Editing an antibody Fv against a bacterial condensation domain

A lone histidine, able both to pack with its ring and to form hydrogen bonds, stands on a helix of the target, a bacterial condensation domain-containing protein. Charged and aliphatic residues surround it, and largely hydrophobic strands lie nearby.

Target sequence: MAQAIVRGQGTALPAITVADRGEPLPLSFAQQRLWFLAQMEGGSEAYHIPVGLRLKGELDEEALRRALDRIVARHEALRTRFEVQEGQAVQLIVPADVGLTLEWVDLSTEEASEHQLGLQAEAEARAAFDLEQGPLIRGRLVKLGEQEHVLLITMHHIVSDGWSQ

Starting Fv: VH: EVQLVESGGGLVQPGGSLRLSCAASGYTFSKFTIHWVRQAPGKGLEWVARVIAKDGTTSYNQKFKGRFTLSVDNSKNTAYLQMNSLRAEDTAVYYCARGTLEWWGQGTLVTVSS VL: DIQMTQSPSSLSASVGDRVTITCRSSQSIDPIFLGLTLHWYQQKPGKAPKLLIYTTDKLQSGVPSRFSGSGSGTDFTLTISSLQPEDFATYFCSQGNFMSATFGQGTKVEIK

This is the structural model for those sequences.
């Protein structure tokens, strides 16, 4: 659980701003299994959860980016990294304001844009995650036209074991 | 105009090998995937494999994994299907197709018979 | 592994008839995975397949407007609103994703 670095103790201190440096947390049994597999295996895409959503109509990109950043801020599992401390894997919750990395791709002038979208989706879904560095969720926003976009989101399965929706 | 021209088909003995070629023109080859799809006489269509021309990444129908190898040569705008350990049931017309299968070649016949 | 099942396997019809062919996927083809798109092809004897409809309902350039596609989830339909002599052929659906493609077994449309 992330913990504030400074807390007021009834003195004249102002309101305390929580710094999300995070205290180490133990892994669940399911997380330990995925961590172990990530250390031993190539072909890590087997543990990726890719999601794609077609967005029809005019897109307010700034509103979308803010919404995605807010989701990451609300869900500690989405802003987690892992490391080994004293021979054990532990998880660390990173600051709530780190946001979601969202790459932009414009396919609106491409012939065969649906095929090019397929190639984008494959590349995005297969790219490796670094569980020690993070992030464990990422996105790609693909423009197909002024009234059509596709949001690609990929996360590592290890996030889903801590995620309660 | 997009063109895909298959070649290399013919008669081959069981256990033999054959290399099919798909020569592409009329578009930017490296921006697309090339697929191979086959059709046995009187039968339906069966997807064999695909290759992403840009980087050579392949995917195979598991039925053919280990016997068929798909590759590209971007300098020649050509994809190749190397078929080994051929069997009578591999007799088919072999088509190459581009992208999401929106453009097809005319096919090349492979006959596996003694 | 996604399996595509077409219905009927064959049908007989007269010029001018409305023809409907269905394709059922063993898994949903909703846009959660963007490579999961459904296409329709026409094939005449001795010829390569020809794309008619892509992405469920989009008409390929040069294809007559009597062809249309619809559907969602697991159930998809190709409709020929008024069958013409050149439409007697075999029709295939396919599901493609960024990894592979799968075809239905085909529907042969014959003259009555």

Numbering runs sequentially along each chain, not by an antibody convention. Binder residues are marked VH or VL, and residues they contact belong to the target. Every structure and every gain or loss in binding here is computed, and none has been checked by experiment. Each candidate is compared with the parent, the best design so far.

1. The edits are VH Ile52 to Asn, VH Gly99 to Ser and VL Phe33 to Ile. The starting Fv cannot be placed reliably on the target, so the old residues have no assignable contacts. Predicted binding is weaker, and the parent stays. The candidate's placement is also uncertain, leaving no structural explanation.

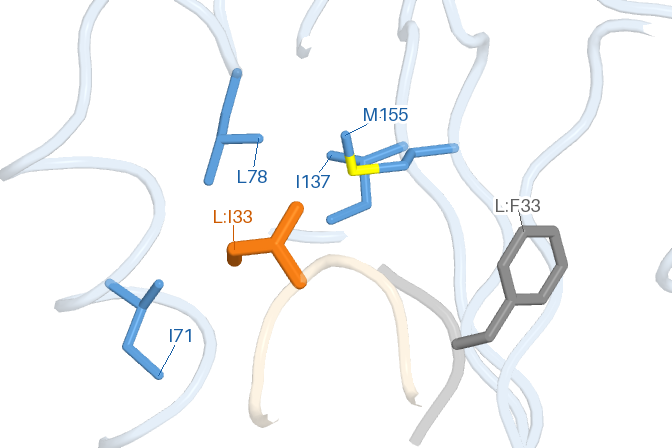
VL Phe33 to Ile, with the old binder laid onto the new pose, shows the old side chain in gray, the new in orange, and target Ile71, Leu78, Ile137 and Met155 in blue. Only one of the repeated predictions is pictured each time, with dashes for its possible hydrogen bonds; a bond that most other predictions lack is treated as absent in the text.

2. VL Thr55 to Val changes a CDR-L2 residue whose partners are likewise unknown. The calculation favors this edit, and the candidate becomes the parent. A defined pose emerges, with VL Val55 against target Glu114. Valine keeps the branched shape of threonine but replaces its hydroxyl with a methyl, which may suit the aliphatic stem of the glutamate.

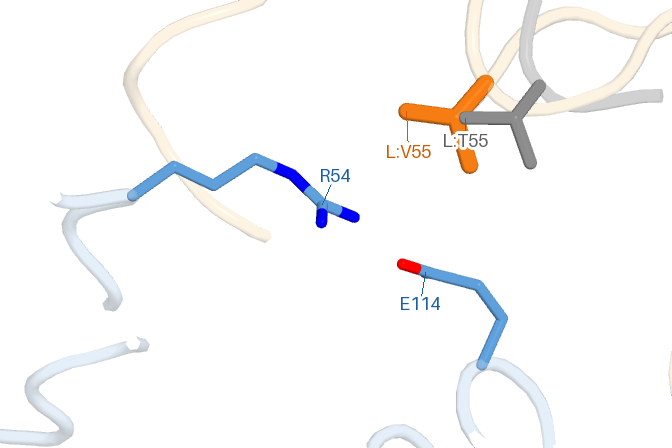
VL Thr55 to Val is shown with target Arg54 and Glu114.

3. This candidate combines VH Phe32 to Tyr, VH Ile52 to Val and VL Phe98 to Tyr. In the parent, VH Phe32 (CDR-H1) touches Ala112 and His115, VH Ile52 (CDR-H2) touches Leu119, and VL Phe98 (CDR-L3) covers Gly118, Leu119 and Glu122. The predicted effect is positive, and all three edits are kept. Both tyrosines preserve the ring packing, while VH Val52 has no steady partner. VL Tyr98 adds a hydrogen bond to Glu122, and VH Lys31 gains a backbone hydrogen bond to His115. Adding polar bonds while keeping the rings plausibly helps, though no edit is isolated.

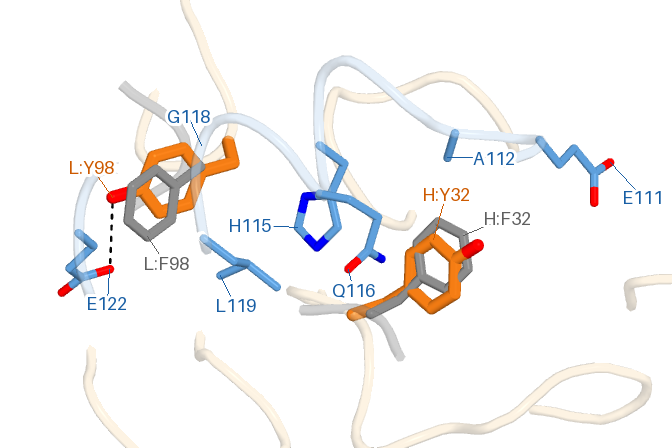
VL Phe98 to Tyr and VH Phe32 to Tyr appear with target Ala112, His115, Gly118, Leu119 and Glu122.

4. VL Tyr98 to Lys replaces the residue that covers Gly118, Leu119 and Glu122 and hydrogen-bonds to the last. Predicted binding is much weaker, and the edit is dropped. No reliable pose remains. Lysine could in principle pair with the glutamate, but a flexible chain probably cannot replace a flat ring over the space that glycine leaves on a helix.

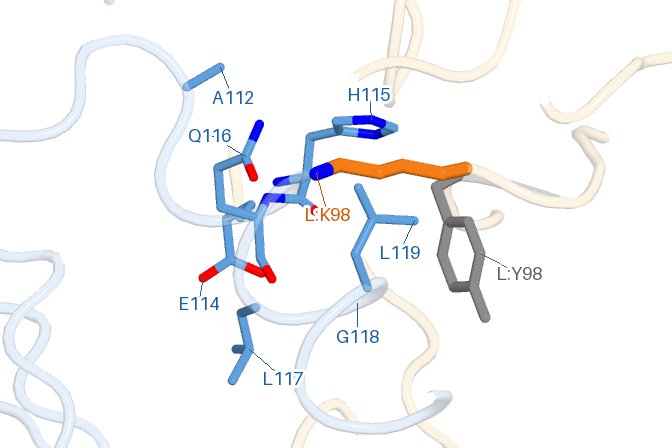
VL Tyr98 to Lys is laid onto the earlier pose, with target Glu114, His115, Gly118 and Leu119.

5. VH Arg98 to Val and VH Thr100 to Tyr, both in CDR-H3, accompany VL Tyr98 to Arg. VH Arg98 only grazes Glu111 and VH Thr100 grazes Glu114 and His115, whereas VL Tyr98 packs and hydrogen-bonds on the helix. The calculation strongly disfavors the set, so the parent stands. The Fv again lacks a dependable placement. Loss of the VL ring is a likely cause, given candidate 4, but the VH edits may contribute.

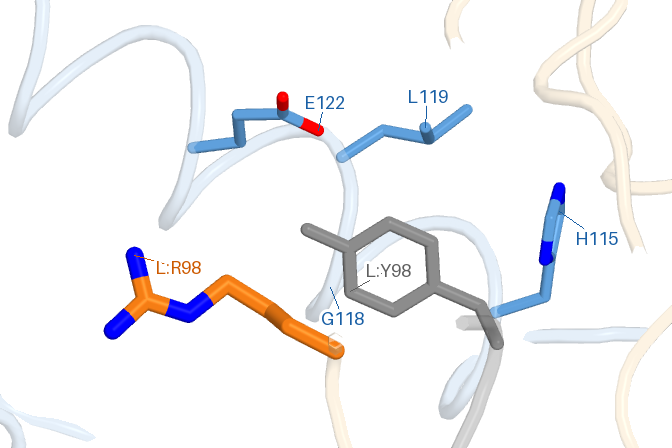
VL Tyr98 to Arg is laid onto the earlier pose beside target His115, Gly118, Leu119 and Glu122.

6. The edits are VL Leu34 to Ile, VL Gly35 to Leu and VL Tyr98 to Phe. In CDR-L1, VL Leu34 touches Gly52 and Leu117 and shares a backbone hydrogen bond with Gly52, while VL Gly35 has no steady partner; VL Tyr98 sits as before. Predicted binding is essentially unchanged, and the parent is retained. VL Leu35 reaches Gly52, Leu117, Val150 and Leu152, but VL Ile34 makes only glancing contacts, and the loop's backbone bonds to Gly52 and Arg54 disappear. VL Phe98 stays on the helix without bonding to Glu122. New packing may offset the lost hydrogen bonds.

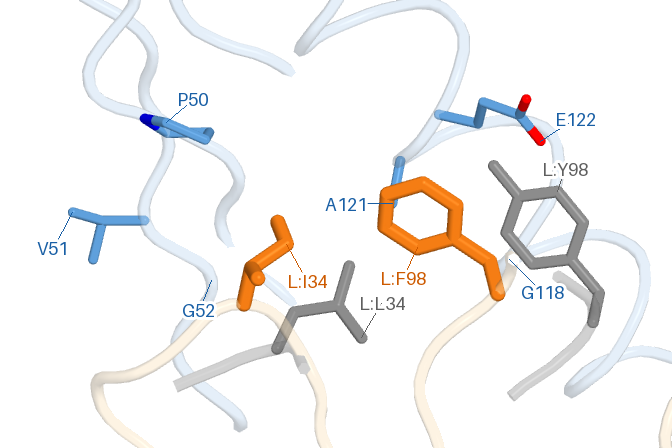
VL Tyr98 to Phe and VL Leu34 to Ile appear with target Pro50, Val51, Gly52, Gly118, Ala121 and Glu122, the old binder laid onto the new pose.

7. VH Arg98 to Gln and VH Glu102 to Tyr are combined with VL Tyr98 to Arg. The old VH residues merely brush Glu111 and Ala112, respectively, while VL Tyr98 covers Gly118, Leu119 and Glu122. The predicted effect is large and negative, and nothing is carried forward. No trustworthy pose is found. The edit shared with candidate 5, at VL position 98, again falls under suspicion.

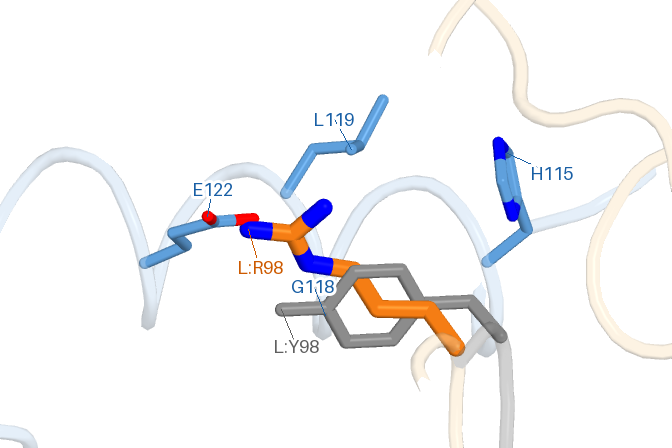
Target His115, Gly118, Leu119 and Glu122 are drawn with VL Tyr98 to Arg, laid onto the earlier pose.

8. VL Tyr98 to Gly removes the side chain lying on Gly118, Leu119 and Glu122 without introducing a charge. Predicted binding is far weaker, so the tyrosine stays. This candidate also has no settled pose. Because glycine and lysine fare alike, the missing ring is a better explanation than unwanted positive charge alone.

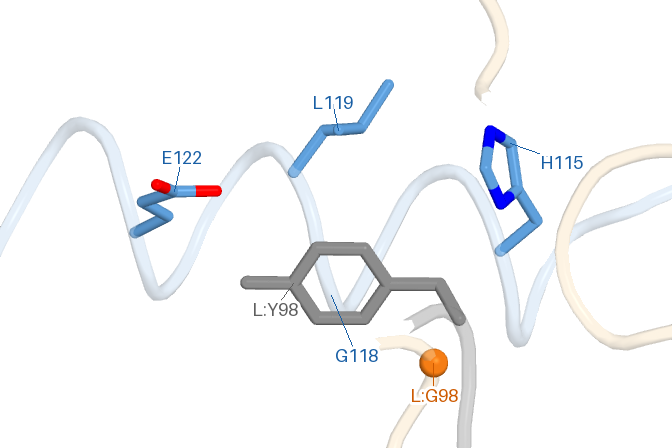
VL Tyr98 to Gly is laid onto the earlier pose near target His115, Gly118, Leu119 and Glu122.

9. This candidate carries VH Thr57 to Pro, VL Ile32 to Gln and VL Gly35 to Leu. Of the old residues, only VL Ile32 engages the target, through a backbone hydrogen bond with Arg54. The combination is favored by the calculation and becomes the parent. VH Pro57, in CDR-H2, rests on Glu122 and Arg126, VL Leu35 on Gly52 and Leu117, and VH Thr100 now settles against Glu114 and His115. VL Gln32 only skims Val51, and CDR-L1 gives up backbone bonds and the packing of VL Phe33. The added packing apparently outweighs these losses.

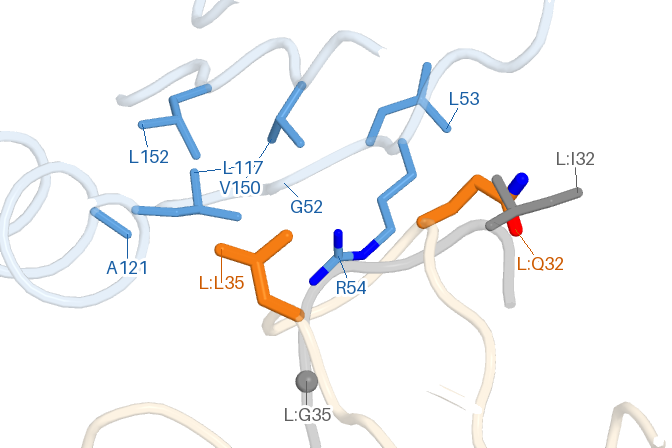
VL Gly35 to Leu and VL Ile32 to Gln are shown with target Gly52, Leu53, Arg54, Leu117, Val150 and Leu152.

10. The edits are VH Tyr32 to Asn, VL Pro31 to Val and VL Tyr54 to Lys. VH Tyr32 lies on Ala112 and His115, VL Pro31 grazes Gly52 and Leu53, and the framework residue VL Tyr54 leans on Glu114. Much weaker predicted binding leaves the parent in place. VH Asn32 keeps His115 but loses Ala112, neither new VL residue holds a contact, and VL Lys58 loses its salt bridge to Glu114. Removing aromatic rings from this end of the helix is the probable cost.

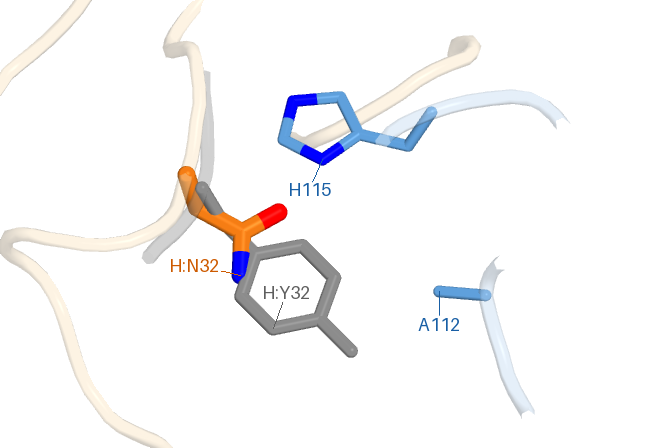
VH Tyr32 to Asn is shown beside target Ala112 and His115.

11. VH Arg50 to Ser joins VL Pro31 to Asn and VL Leu35 to Pro. VH Arg50, in CDR-H2, forms a salt bridge with Glu122, VL Pro31 brushes Gly52 and Leu53, and VL Leu35 touches Gly52 and Leu117. The calculation heavily disfavors this candidate, and it is set aside. None of the replacements keeps a steady contact. Losing the charge pair and the leucine packing likely outweighs a new salt bridge from VH Arg98 to Glu111.

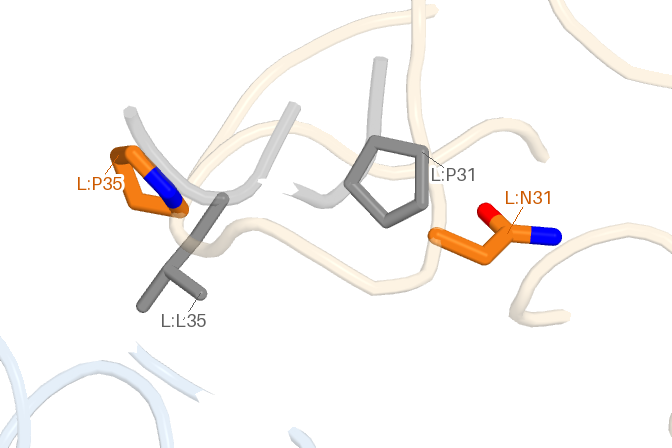
VL Leu35 to Pro and VL Pro31 to Asn are shown with the old binder laid onto the new pose and no target residue near enough to draw.

12. VL Ala101 to Thr alters a CDR-L3 residue with no lasting target contact. The predicted effect is about neutral, and the parent keeps alanine. The threonine finds no partner either, which probably explains the indifference. Elsewhere, VL Gln32 gains a backbone bond with Gly52 and VL Phe33 meets Val51, without evident benefit.

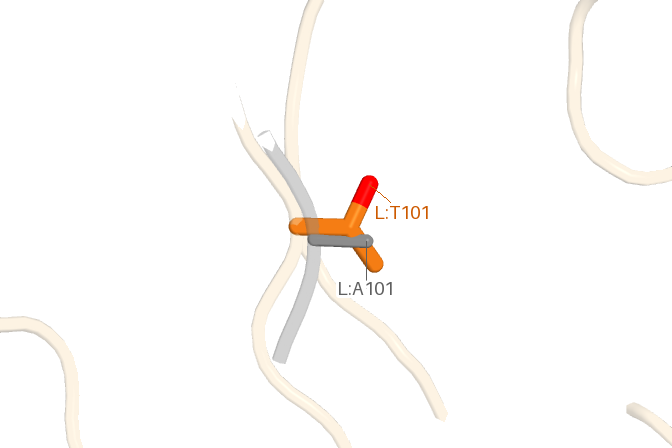
VL Ala101 to Thr is shown with no target residue close enough to draw.

13. The edits are VH Arg50 to Tyr, VL Phe33 to Tyr and VL Val55 to Arg. VH Arg50 pairs with Glu122, VL Phe33 has no steady partner, and VL Val55 touches Glu114. Predicted binding is far weaker, and the parent remains. VH Tyr50 hydrogen-bonds to Glu122, and VL Tyr33 meets Leu53. VL Arg55 forms a salt bridge with Glu114 but also presses against target Arg54. That repulsion and the lost charge pair at Glu122 are both plausible causes.

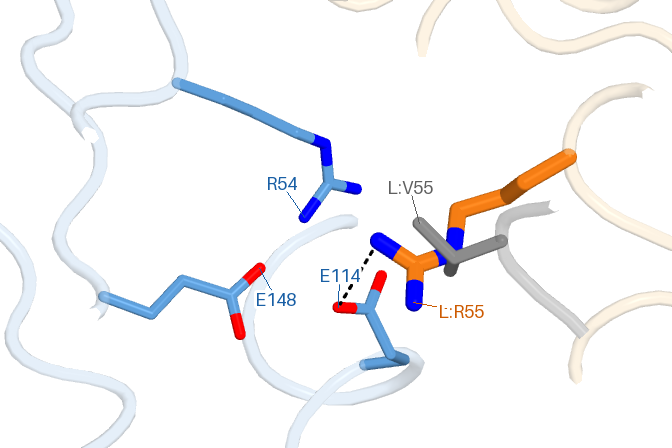
VL Val55 to Arg appears with target Arg54, Glu114 and Glu148.

14. This candidate combines VH Gly99 to Pro, VL Lys58 to Tyr and VL Tyr98 to Arg. VH Gly99 grazes His115, VL Lys58 bridges to Glu114 and Glu148 near target Arg54, and VL Tyr98 now covers Gly118, Ala121 and Glu122. The predicted effect is strongly negative, and the edits are discarded. The pose becomes uncertain, as in earlier candidates lacking a ring at VL position 98, so the other edits cannot be judged.

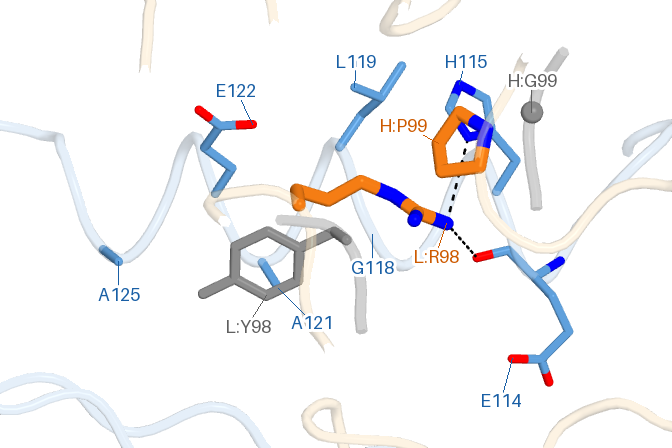
VL Tyr98 to Arg and VH Gly99 to Pro are drawn with target Glu114, His115, Gly118, Ala121 and Glu122.

15. VL Pro31 to Asp and VL Met99 to Arg accompany VL Gln32 to Ile, a return to the starting residue. VL Pro31 lightly touches Gly52 and Leu53, VL Gln32 skims Val51, and VL Met99 has no steady partner. Predicted binding is stronger, and this candidate becomes the parent. VL Ile32 packs against Val51 and Leu53 and bonds backbone to backbone with Gly52, while VL Phe33 gains Ile49 and Val51. A better hydrophobic match to the strand is the likely reason, although VL Asp31 and VL Arg99, which hold no contacts, could act indirectly.

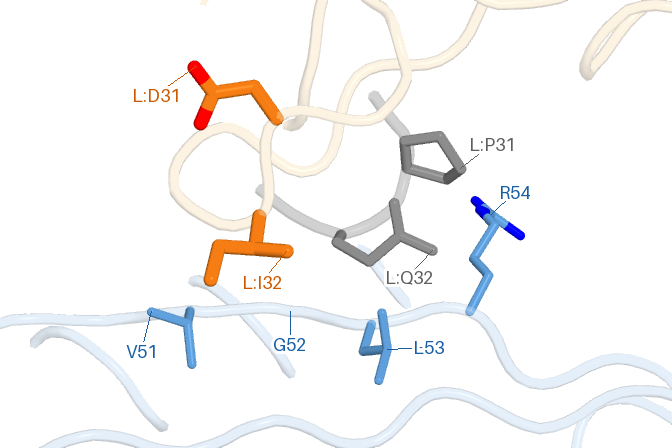
VL Gln32 to Ile and VL Pro31 to Asp are shown with target Val51, Gly52, Leu53 and Arg54.

16. The edits are VH Thr33 to Arg, VH Pro57 to His and VH Gly99 to Tyr. VH Thr33 has a backbone hydrogen bond to His115, VH Pro57 rests on Glu122 and Arg126, and VH Gly99 brushes His115. The calculation disfavors the set, and the parent stays. VH Arg33 reaches Gly118 and Leu119, VH His57 bonds to Glu122, VH Tyr99 engages His115, and VH Asp55 pairs with Arg126. VH Thr100 loses its packing on His115, but the contacts do not clearly explain the result.

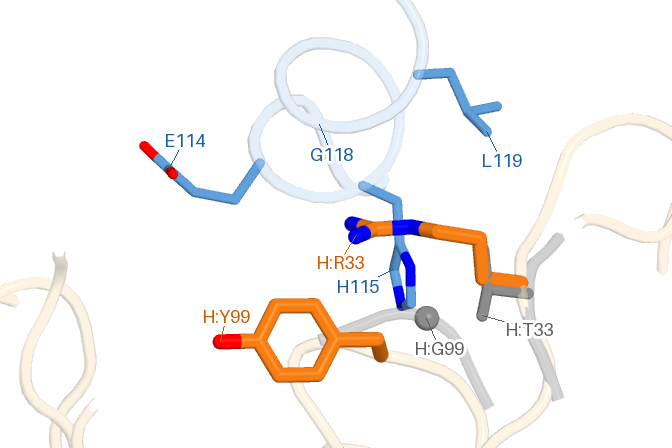
VH Thr33 to Arg and VH Gly99 to Tyr appear with target Glu114, His115, Gly118 and Leu119.

The best design overall is candidate 15. It differs from the start by Tyr32, Val52 and Pro57 in VH, and by Asp31, Leu35, Val55, Tyr98 and Arg99 in VL. Its predicted binding is far stronger than that of the starting Fv, and its interface is modelled with moderate confidence.

Final Fv: VH: EVQLVESGGGLVQPGGSLRLSCAASGYTFSKYTIHWVRQAPGKGLEWVARVVAKDGPTSYNQKFKGRFTLSVDNSKNTAYLQMNSLRAEDTAVYYCARGTLEWWGQGTLVTVSS VL: DIQMTQSPSSLSASVGDRVTITCRSSQSIDDIFLLLTLHWYQQKPGKAPKLLIYVTDKLQSGVPSRFSGSGSGTDFTLTISSLQPEDFATYFCSQGNYRSATFGQGTKVEIK

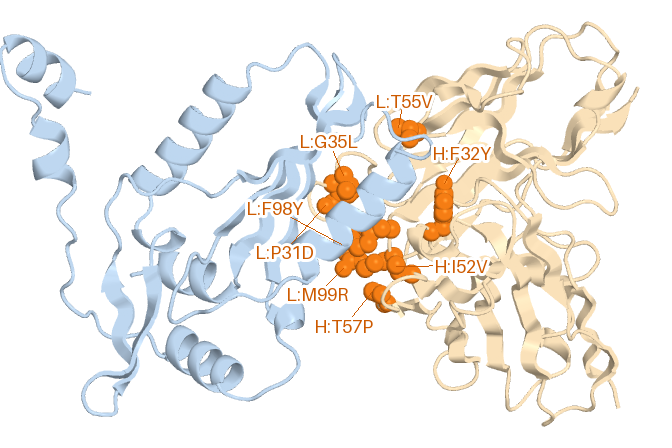
The whole final complex shows the target in pale blue, the binder in pale orange, and side chains that differ from the start as orange spheres.

On this target, the predictions most clearly favor an aromatic ring at VL position 98, over target Gly118, Ala121 and Glu122. Tyrosine is retained, and phenylalanine also supports a defined pose. Along the same helix, the favored design meets Glu122 with the positive charge of VH Arg50 and with compact VH Pro57. It surrounds His115 with the ring of VH Tyr32, the small side chain of VH Thr100 and backbone bonds involving VH Lys31 and VH Thr33, and it packs uncharged VL Tyr54 and VL Val55 against Glu114. On the strands, the predictions favor hydrophobic residues at VL positions 32, 33 and 35, with VL Lys58 pairing with Glu148. Apart from VL positions 55 and 98, these preferences rest on grouped edits and modelled contacts.

The main thing to avoid is lysine, arginine or glycine at VL position 98. The predictions also disfavor combinations that remove VH Arg50, strip the rings from VH position 32 and VL position 54, or put arginine at VL position 55, beside target Arg54.